How does an antibody grip a surface where charged and greasy side chains lie side by side? Covering a charge strips away its water, a cost that must be repaid with well-placed polar partners, while the hydrocarbon next door calls for a close fit. That is the problem posed by our target, an AMP-binding enzyme C-terminal domain-containing protein from Candidatus Hydrogenedentes.

The target sequence: MSLMNELGEHLINHPQVAEVCVLPAGTGNPDDLVAFVVPGTGAKLTKEKLLKHAREVLAKSGGTLDALFLEEIPRTHMGSVDRPALMDLYAAARKQVA

The starting antibody Fv: VH: EVQLVESGGGLVQPGGSLRLSCAASGFTFSNYRMHWVRQAPGKGLEWVAYIKVKDGSTYYADSVKGRFTISADTSKNTAYLQMNSLRAEDTAVYYCARPLGNLPPLQGLLYYWGQGTLVTVSS VL: DIQMTQSPSSLSASVGDRVTITCRASQSISDLLAWYQQKPGKAPKLLIYSADLLKSGVPSRFSGSRSGTDFTLTISSLQPEDFATYYCQQYYGTPLTFGQGTKVEIK

Predicted complex (target, then binder):
Amino acid sequence: MSLMNELGEHLINHPQVAEVCVLPAGTGNPDDLVAFVVPGTGAKLTKEKLLKHAREVLAKSGGTLDALFLEEIPRTHMGSVDRPALMDLYAAARKQVA
Amino acid sequence: EVQLVESGGGLVQPGGSLRLSCAASGFTFSNYRMHWVRQAPGKGLEWVAYIKVKDGSTYYADSVKGRFTISADTSKNTAYLQMNSLRAEDTAVYYCARPLGNLPPLQGLLYYWGQGTLVTVSS
Amino acid sequence: DIQMTQSPSSLSASVGDRVTITCRASQSISDLLAWYQQKPGKAPKLLIYSADLLKSGVPSRFSGSRSGTDFTLTISSLQPEDFATYYCQQYYGTPLTFGQGTKVEIK
């Protein structure tokens, strides 16, 4: 099972996570990942808390995880995740922080 | 998939009124600003207005302020542009657009566009 | 209001040429600048955002750069499908404003 899939399954089990999609972060290192997370209604989930929850999976693999909170995950008309739109959201967010 | 479909364009006399619609699908309508952008024949793009759908707050270009009203109906996932006191210079293709994101500064980055609807103001 | 001054208004070029279009903001807008491509009868398409980030799916021959309030769109090797009008747009402040456009034509 890939680190990406294992993290996705682990993170969706957090009680304050409604949806999650884990993708490569685009750094050229396949173990650098980003989680796109929709918190549950009224959740007080933070990036720090999310990454703390992920730590046990990351510690086993040596990978890295970034996170971006969204109000919804964009989808195609077929219902699958719109990966191009997610990667544009992530690229924009990273540049703003830098 | 995000889709935006404008309608309601047509021929109208100066001083007349027209209401444009932008039917939205493929996203949670209330989370985003909805924008109108227009383009007169052979001319450049001009931003017209936005509405923040969640709280109904609006902002207008000076060229349309007092004559145009942007609104939204969340039960129909539709934004509207009510255009009153129309002038010849309002002749344009009107596009609705949705930004990439709902957080600053992405609220002004116009990522999804409709195909536009033509408004012609002529005697 | 923030003025966007785009140049040139038009240019003629051959397939394979390097094309450069510039846009100047009347005040600092950080890097909150987008480039759009528009073909006749079609809606604008986003090419570049945040001054130099390529929208997903846009060919790598397109690039953007910033120097202060001066912004540049470059097409490294012009293709037949690149003949269009290009617009810059600032999204730092409201009202949103566009440059007047640059028409790129086949020589």

HC and LC mark the antibody's heavy and light chains, each numbered sequentially, and residues without either label belong to the target. The site joins a helical stretch, including Asp88, Leu89 and Lys95, to a loop carrying Glu71, Glu72 and His77. All structures and binding outcomes here are computed, and none has been measured. Each trial makes one mutation in the running best, which at first is the starting design.

Compared with the running best, does HC N31D improve binding to the target?

Prediction: No, binding declines. HC Asn31, in CDR-H1, only grazes the target's Glu71 and Glu72. Aspartate is nearly the same shape, but it sets a negative charge beside those two carboxylates. Repulsion is the likely cost, and the asparagine stays.

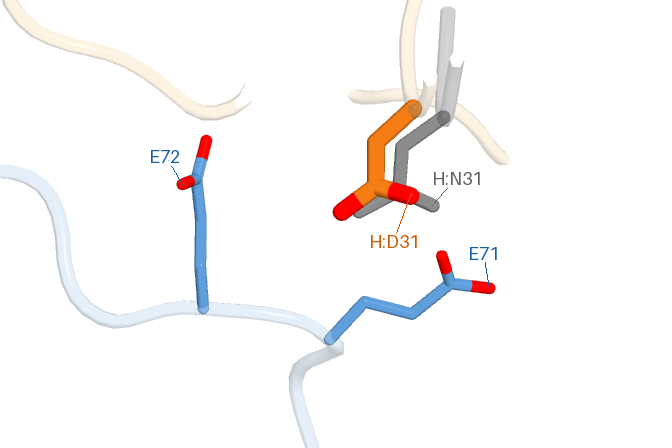
HC N31D beside Glu71 and Glu72, with the old side chain gray, the new one orange and target residues blue. Here and below, any dashes link polar atoms that lie close in one sampled model; only those that persist from model to model count as bonds in the text.

What consequence does HC Y111R have for binding?

Prediction: Binding becomes much weaker. HC Tyr111, in CDR-H3, rests against the target's Asp88 and hydrogen-bonds to it. Arginine might seem a natural partner for an aspartate, yet the complex can no longer be modelled with confidence. An opposite charge apparently cannot replace what the tyrosine provides.

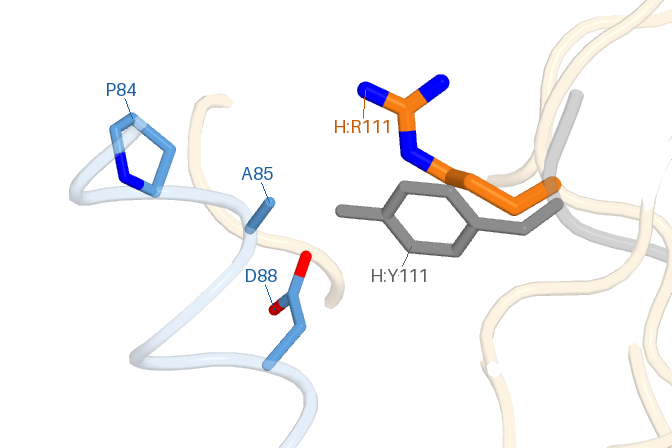
HC Y111R with the target's Pro84, Ala85 and Asp88.

Would HC N102T count as an affinity-maturing mutation?

Prediction: Yes, it matures affinity. At this CDR-H3 position, asparagine and threonine both hydrogen-bond to the target's Glu71, so the contacts alone do not explain the gain. Threonine is shorter and branched, and may steady the loop. The mutation joins the running best.

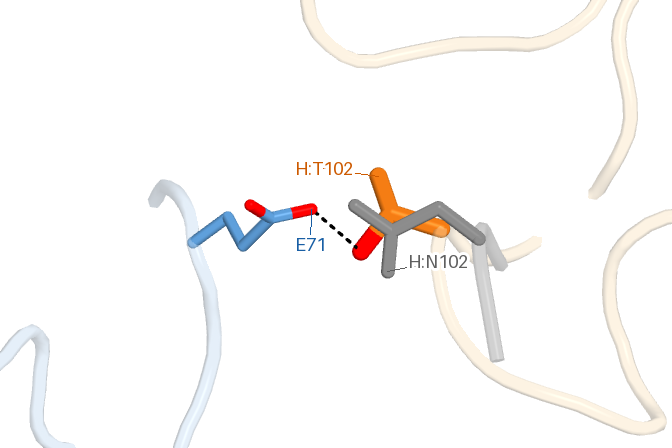
HC N102T with the target's Glu71.

Does HC L100I reduce binding to the target?

Prediction: No, binding holds. Isoleucine lies against the target's Asp88 and Leu89, just as leucine does at this CDR-H3 position. Nearby, HC Asn31, Leu106 and Tyr111 pick up contacts with the target's Glu71, Ala93 and Ala85 respectively, while HC Thr102 loses its hydrogen bond to Glu71. These shifts may cancel, and leucine is retained.

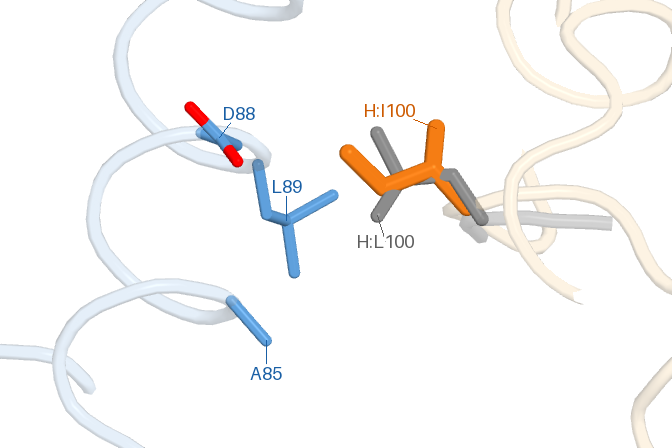
HC L100I with the target's Ala85, Asp88 and Leu89.

What happens to binding when the antibody carries HC T102D?

Prediction: Binding probably stays level. The threonine's hydrogen bond to the target's Glu71 disappears, the aspartate finds no lasting partner, and HC Lys54 in CDR-H2 loses its salt bridge to the same glutamate. The contacts do not explain why this costs so little, which cautions us against treating every bond as essential. Threonine stays.

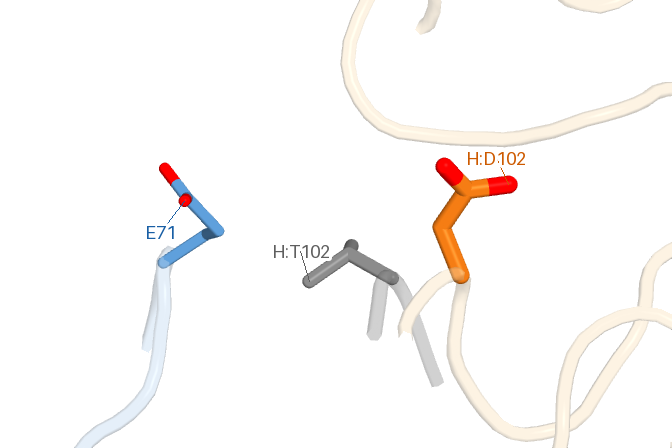
HC T102D with the target's Glu71.

Set against the running best, does the HC Y32H version bind better?

Prediction: No, binding is on a par. HC Tyr32, in CDR-H1, lies against the target's Glu72 and hydrogen-bonds to it. Histidine does both jobs, and HC Asn31 gains a hydrogen bond to that glutamate too. One polar ring seems able to stand in for another, but with no advantage, tyrosine remains.

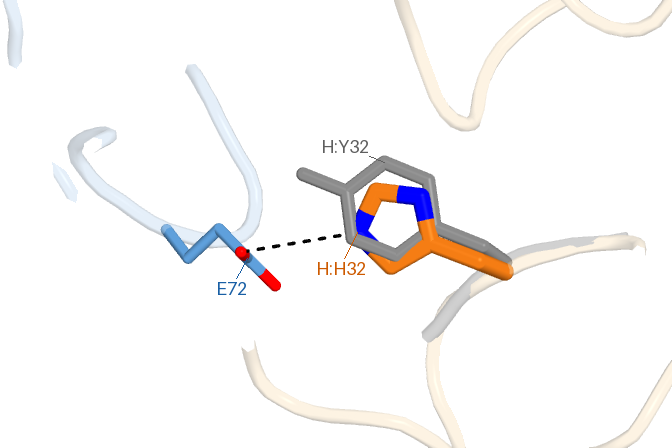
HC Y32H with the target's Glu72.

What does HC Y111L do to binding?

Prediction: Binding becomes much weaker. Leucine keeps neither the tyrosine's hydrogen bond nor its packing against the target's Asp88, and makes no stable contact of its own. LC Lys55 gains a salt bridge to Asp88 and LC Ser50 settles against the target's Lys95, without making up the loss. Hydrophobic character alone appears insufficient here.

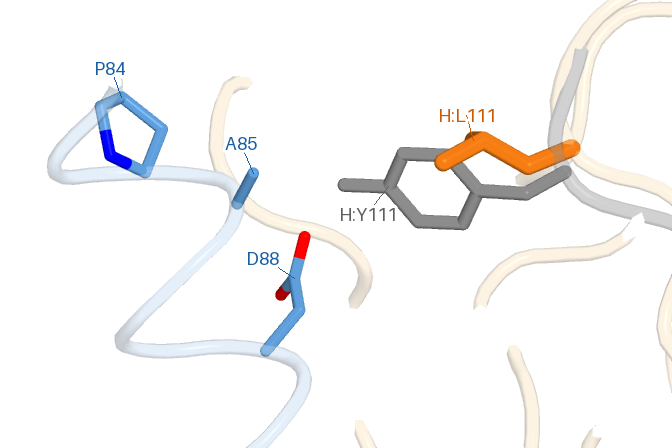
HC Y111L with the target's Pro84, Ala85 and Asp88.

Is LC D52W an affinity-maturing mutation?

Prediction: No, it erodes affinity severely. LC Asp52, in CDR-L2, forms a salt bridge with the target's Lys95. With tryptophan there, no reliable bound arrangement emerges. The mutation both removes a complementary charge and adds a bulky ring, and either could be responsible.

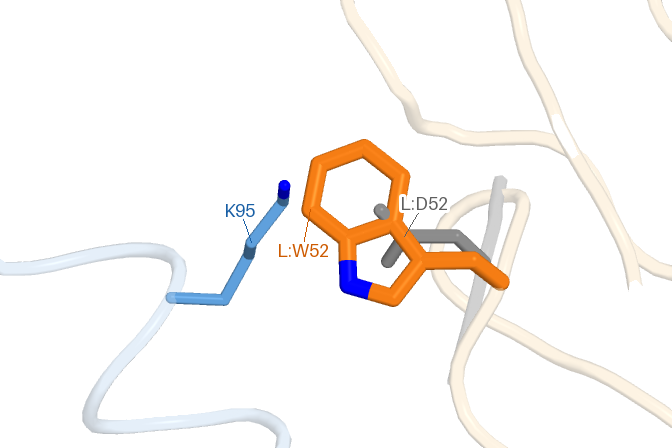
LC D52W with the target's Lys95.

Does HC L100T reduce binding?

Prediction: Yes, it reduces it sharply. Leucine's packing against the target's Asp88 and Leu89 gives way to a complex whose arrangement is uncertain. Threonine branches at the same carbon as the tolerated isoleucine, so branching is an unlikely culprit. More plausibly, this spot needs a larger, fully nonpolar side chain.

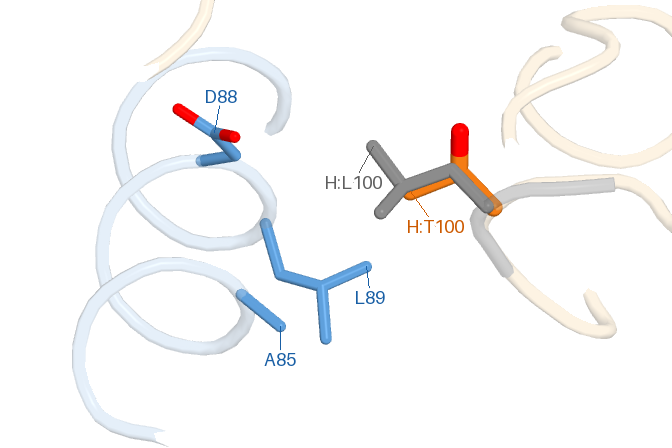
HC L100T with the target's Ala85, Asp88 and Leu89.

What happens to binding with HC Y111F?

Prediction: Binding probably deteriorates. Phenylalanine still lies against the target's Asp88, but it lacks the hydroxyl that makes the hydrogen bond. The loss is smaller than with leucine or arginine. Together, the three variants suggest that the aromatic ring and its hydroxyl each contribute, and tyrosine stays.

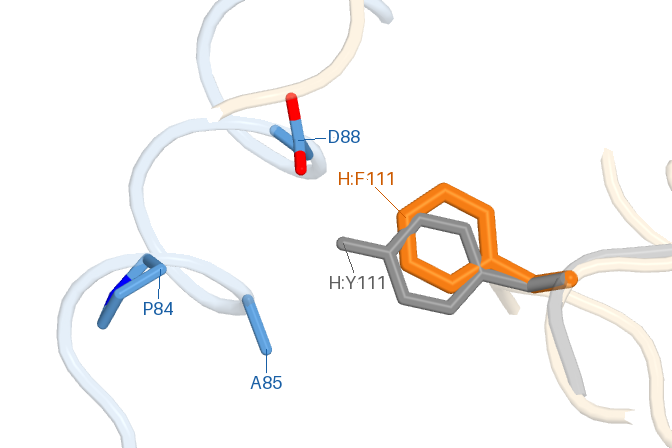
HC Y111F with the target's Pro84, Ala85 and Asp88.

Compared with the running best, does HC G26L improve binding?

Prediction: Yes, binding improves. HC Gly26, in CDR-H1, has no side chain and merely brushes the target's Arg75. Leucine reaches across to the target's Thr76 and His77. HC Asn31 also gains a hydrogen bond to Glu72, and HC Leu100 and Tyr111 both come to rest on Ala85. Covering more of the target's loop, perhaps with a closer fit overall, could account for the gain. The mutation is carried forward alongside HC N102T.

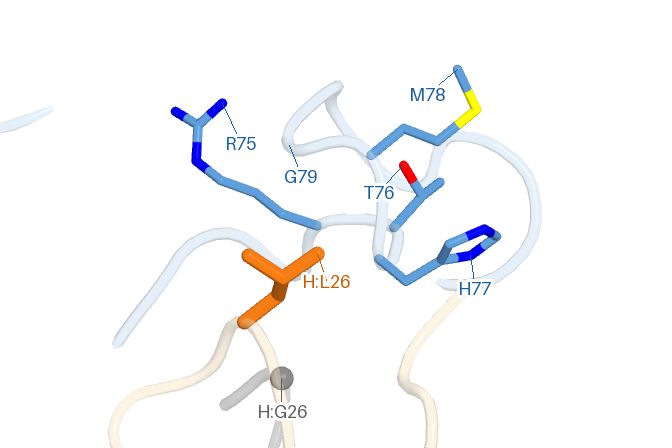
HC G26L with the target's loop from Arg75 to Gly79.

What consequence does HC Y32R have for binding?

Prediction: Binding becomes weaker. Tyrosine's packing and hydrogen bond with the target's Glu72 dwindle to a glancing contact, and arginine forms no salt bridge. The hydrogen bonds from HC Asn31 to Glu72 and from HC Thr102 to Glu71 also vanish. A flexible chain may support this cluster less well than a ring does.

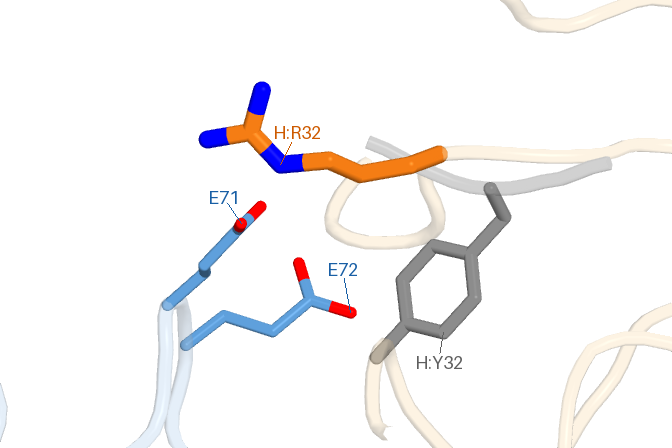
HC Y32R with the target's Glu71 and Glu72.

Would HC S30N be considered affinity-maturing?

Prediction: Yes, it matures affinity. Neither serine nor asparagine at this CDR-H1 position makes a lasting contact with the target, and HC Tyr32 actually loses its hydrogen bond to Glu72. The contacts therefore do not explain the gain, though an effect on loop shape is conceivable. The running best now carries HC G26L, S30N and N102T.

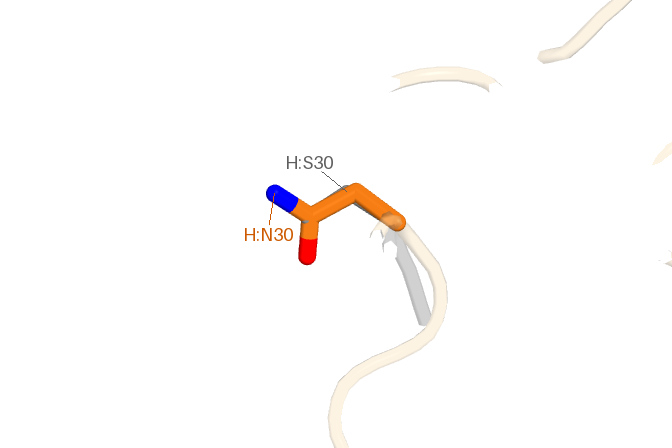
HC S30N, with no target residue near enough to be drawn.

Does HC G101M reduce binding to the target?

Prediction: Yes, it reduces it greatly. HC Gly101, in CDR-H3, only skims the target's Leu89. Methionine presses against that leucine, and HC Tyr32 regains its hydrogen bond to Glu72, so the contacts alone would suggest a gain. Perhaps the loop needs a backbone shape that glycine allows, or has too little room for a long side chain. Glycine stays.

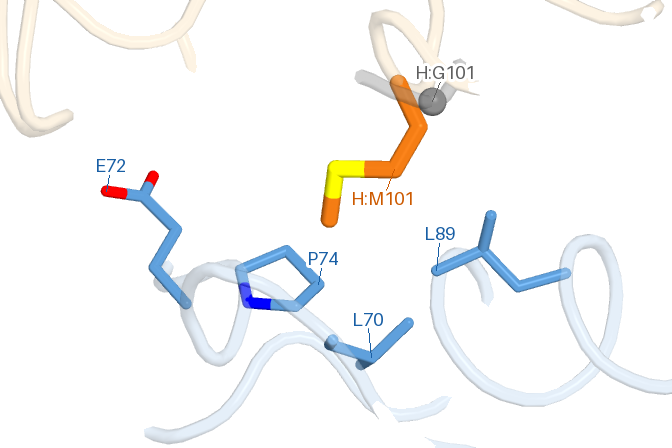
HC G101M with the target's Leu70, Glu72, Pro74 and Leu89.

What happens to binding when the antibody carries HC L103Y?

Prediction: Binding probably deteriorates. HC Leu103, in CDR-H3, lies against the target's Glu71. Tyrosine keeps that contact and adds a hydrogen bond, while HC Tyr32 again bonds to Glu72. The contacts offer no reason for the decline, although a bond at a water-exposed site may be worth too little to pay for accommodating a larger ring.

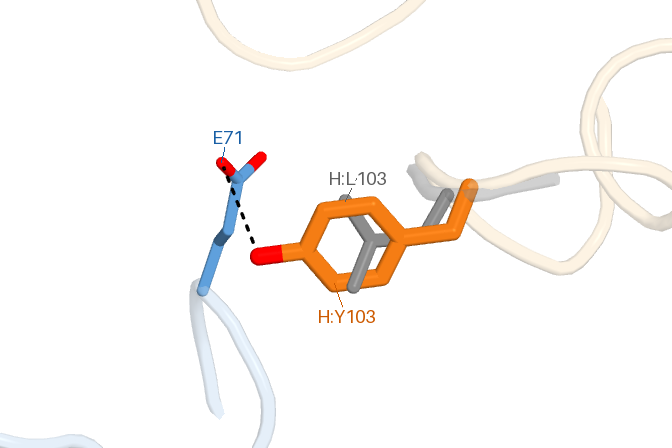
HC L103Y with the target's Glu71.

Does the LC K55R version bind better than the running best?

Prediction: No, binding is on a par. In CDR-L2, lysine and arginine alike make only marginal contact with the target's Asp88. The charge is preserved and no new bond forms, which probably explains the indifference. Lysine is kept.

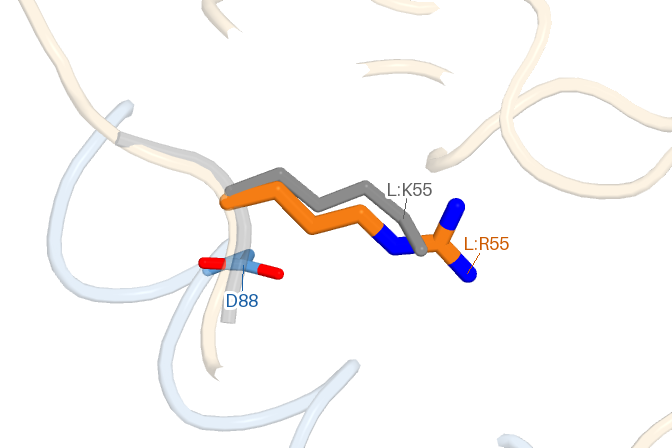
LC K55R with the target's Asp88.

What does HC Y32R do to binding now that HC Asn30 is present?

Prediction: Binding becomes weaker. Here the tyrosine lies against the target's Glu72 without a hydrogen bond, and arginine trades that for a faint touch on Glu71. HC Thr102 and Leu103 gain packing against Glu71 and Leu89 respectively, but HC Asn31 loses its bond to Glu72 and HC Lys54 its salt bridge to Glu71. In both backgrounds, arginine seems to disturb its neighbors without pairing with either glutamate.

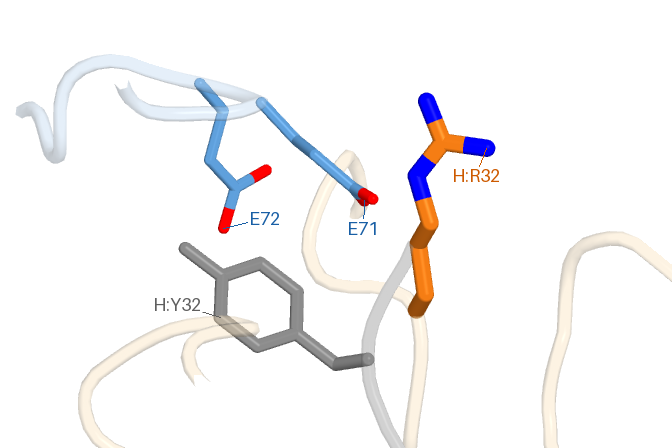
HC Y32R in the HC Asn30 background, with the target's Glu71 and Glu72.

Would HC Y32F count as an affinity-maturing mutation?

Prediction: No, it erodes affinity. Both rings lie against the target's Glu72, and the tyrosine has no hydrogen bond to it in this background, so no lost contact explains the result. Given that histidine was tolerated earlier and arginine was not, a ring with a polar group may best suit the edge of this carboxylate. Tyrosine stays.

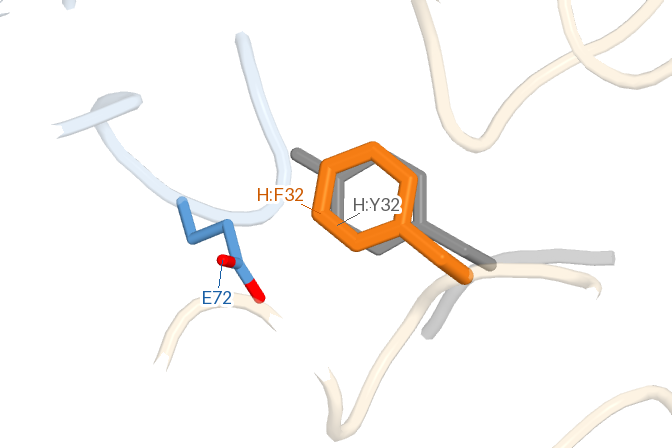
HC Y32F with the target's Glu72.

The overall best design carries HC G26L, S30N and N102T. It is predicted to bind far better than the starting antibody, and its interface is modelled with confidence.

Its sequence: VH: EVQLVESGGGLVQPGGSLRLSCAASLFTFNNYRMHWVRQAPGKGLEWVAYIKVKDGSTYYADSVKGRFTISADTSKNTAYLQMNSLRAEDTAVYYCARPLGTLPPLQGLLYYWGQGTLVTVSS VL: DIQMTQSPSSLSASVGDRVTITCRASQSISDLLAWYQQKPGKAPKLLIYSADLLKSGVPSRFSGSRSGTDFTLTISSLQPEDFATYYCQQYYGTPLTFGQGTKVEIK

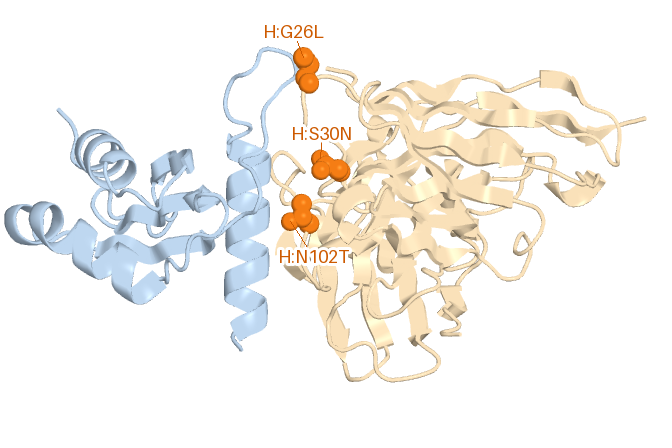
The final complex, with the target pale blue, the antibody pale orange and the side chains that differ from the start as orange spheres.

So what does this target want from a binder? Along its helix, the predictions favor tyrosine at HC 111, offering Asp88 both a ring and a hydroxyl, and leucine or isoleucine at HC 100 against Leu89. They favor keeping LC Asp52 opposite Lys95. LC Tyr49 and Ser56 also bond to Asp88, LC Asp31 pairs with Lys95, and LC Leu53 and HC Leu106 cover Ala91 and Ala92, though these positions go untested.

Along the target's loop, the predictions favor leucine at HC 26 against His77, a polar ring at HC 32 against Glu72, and threonine at HC 102 near Glu71, where aspartate does about as well. Asparagine at HC 30 is favored without any steady contact.

They argue against a negative charge at HC 31, a small polar residue at HC 100, added bulk at HC 101 or 103, and tryptophan at LC 52. They also discourage swapping HC Tyr32 or Tyr111 for phenylalanine or arginine: even beside the target's acids, a well-seated polar ring is expected to serve better than a positive charge.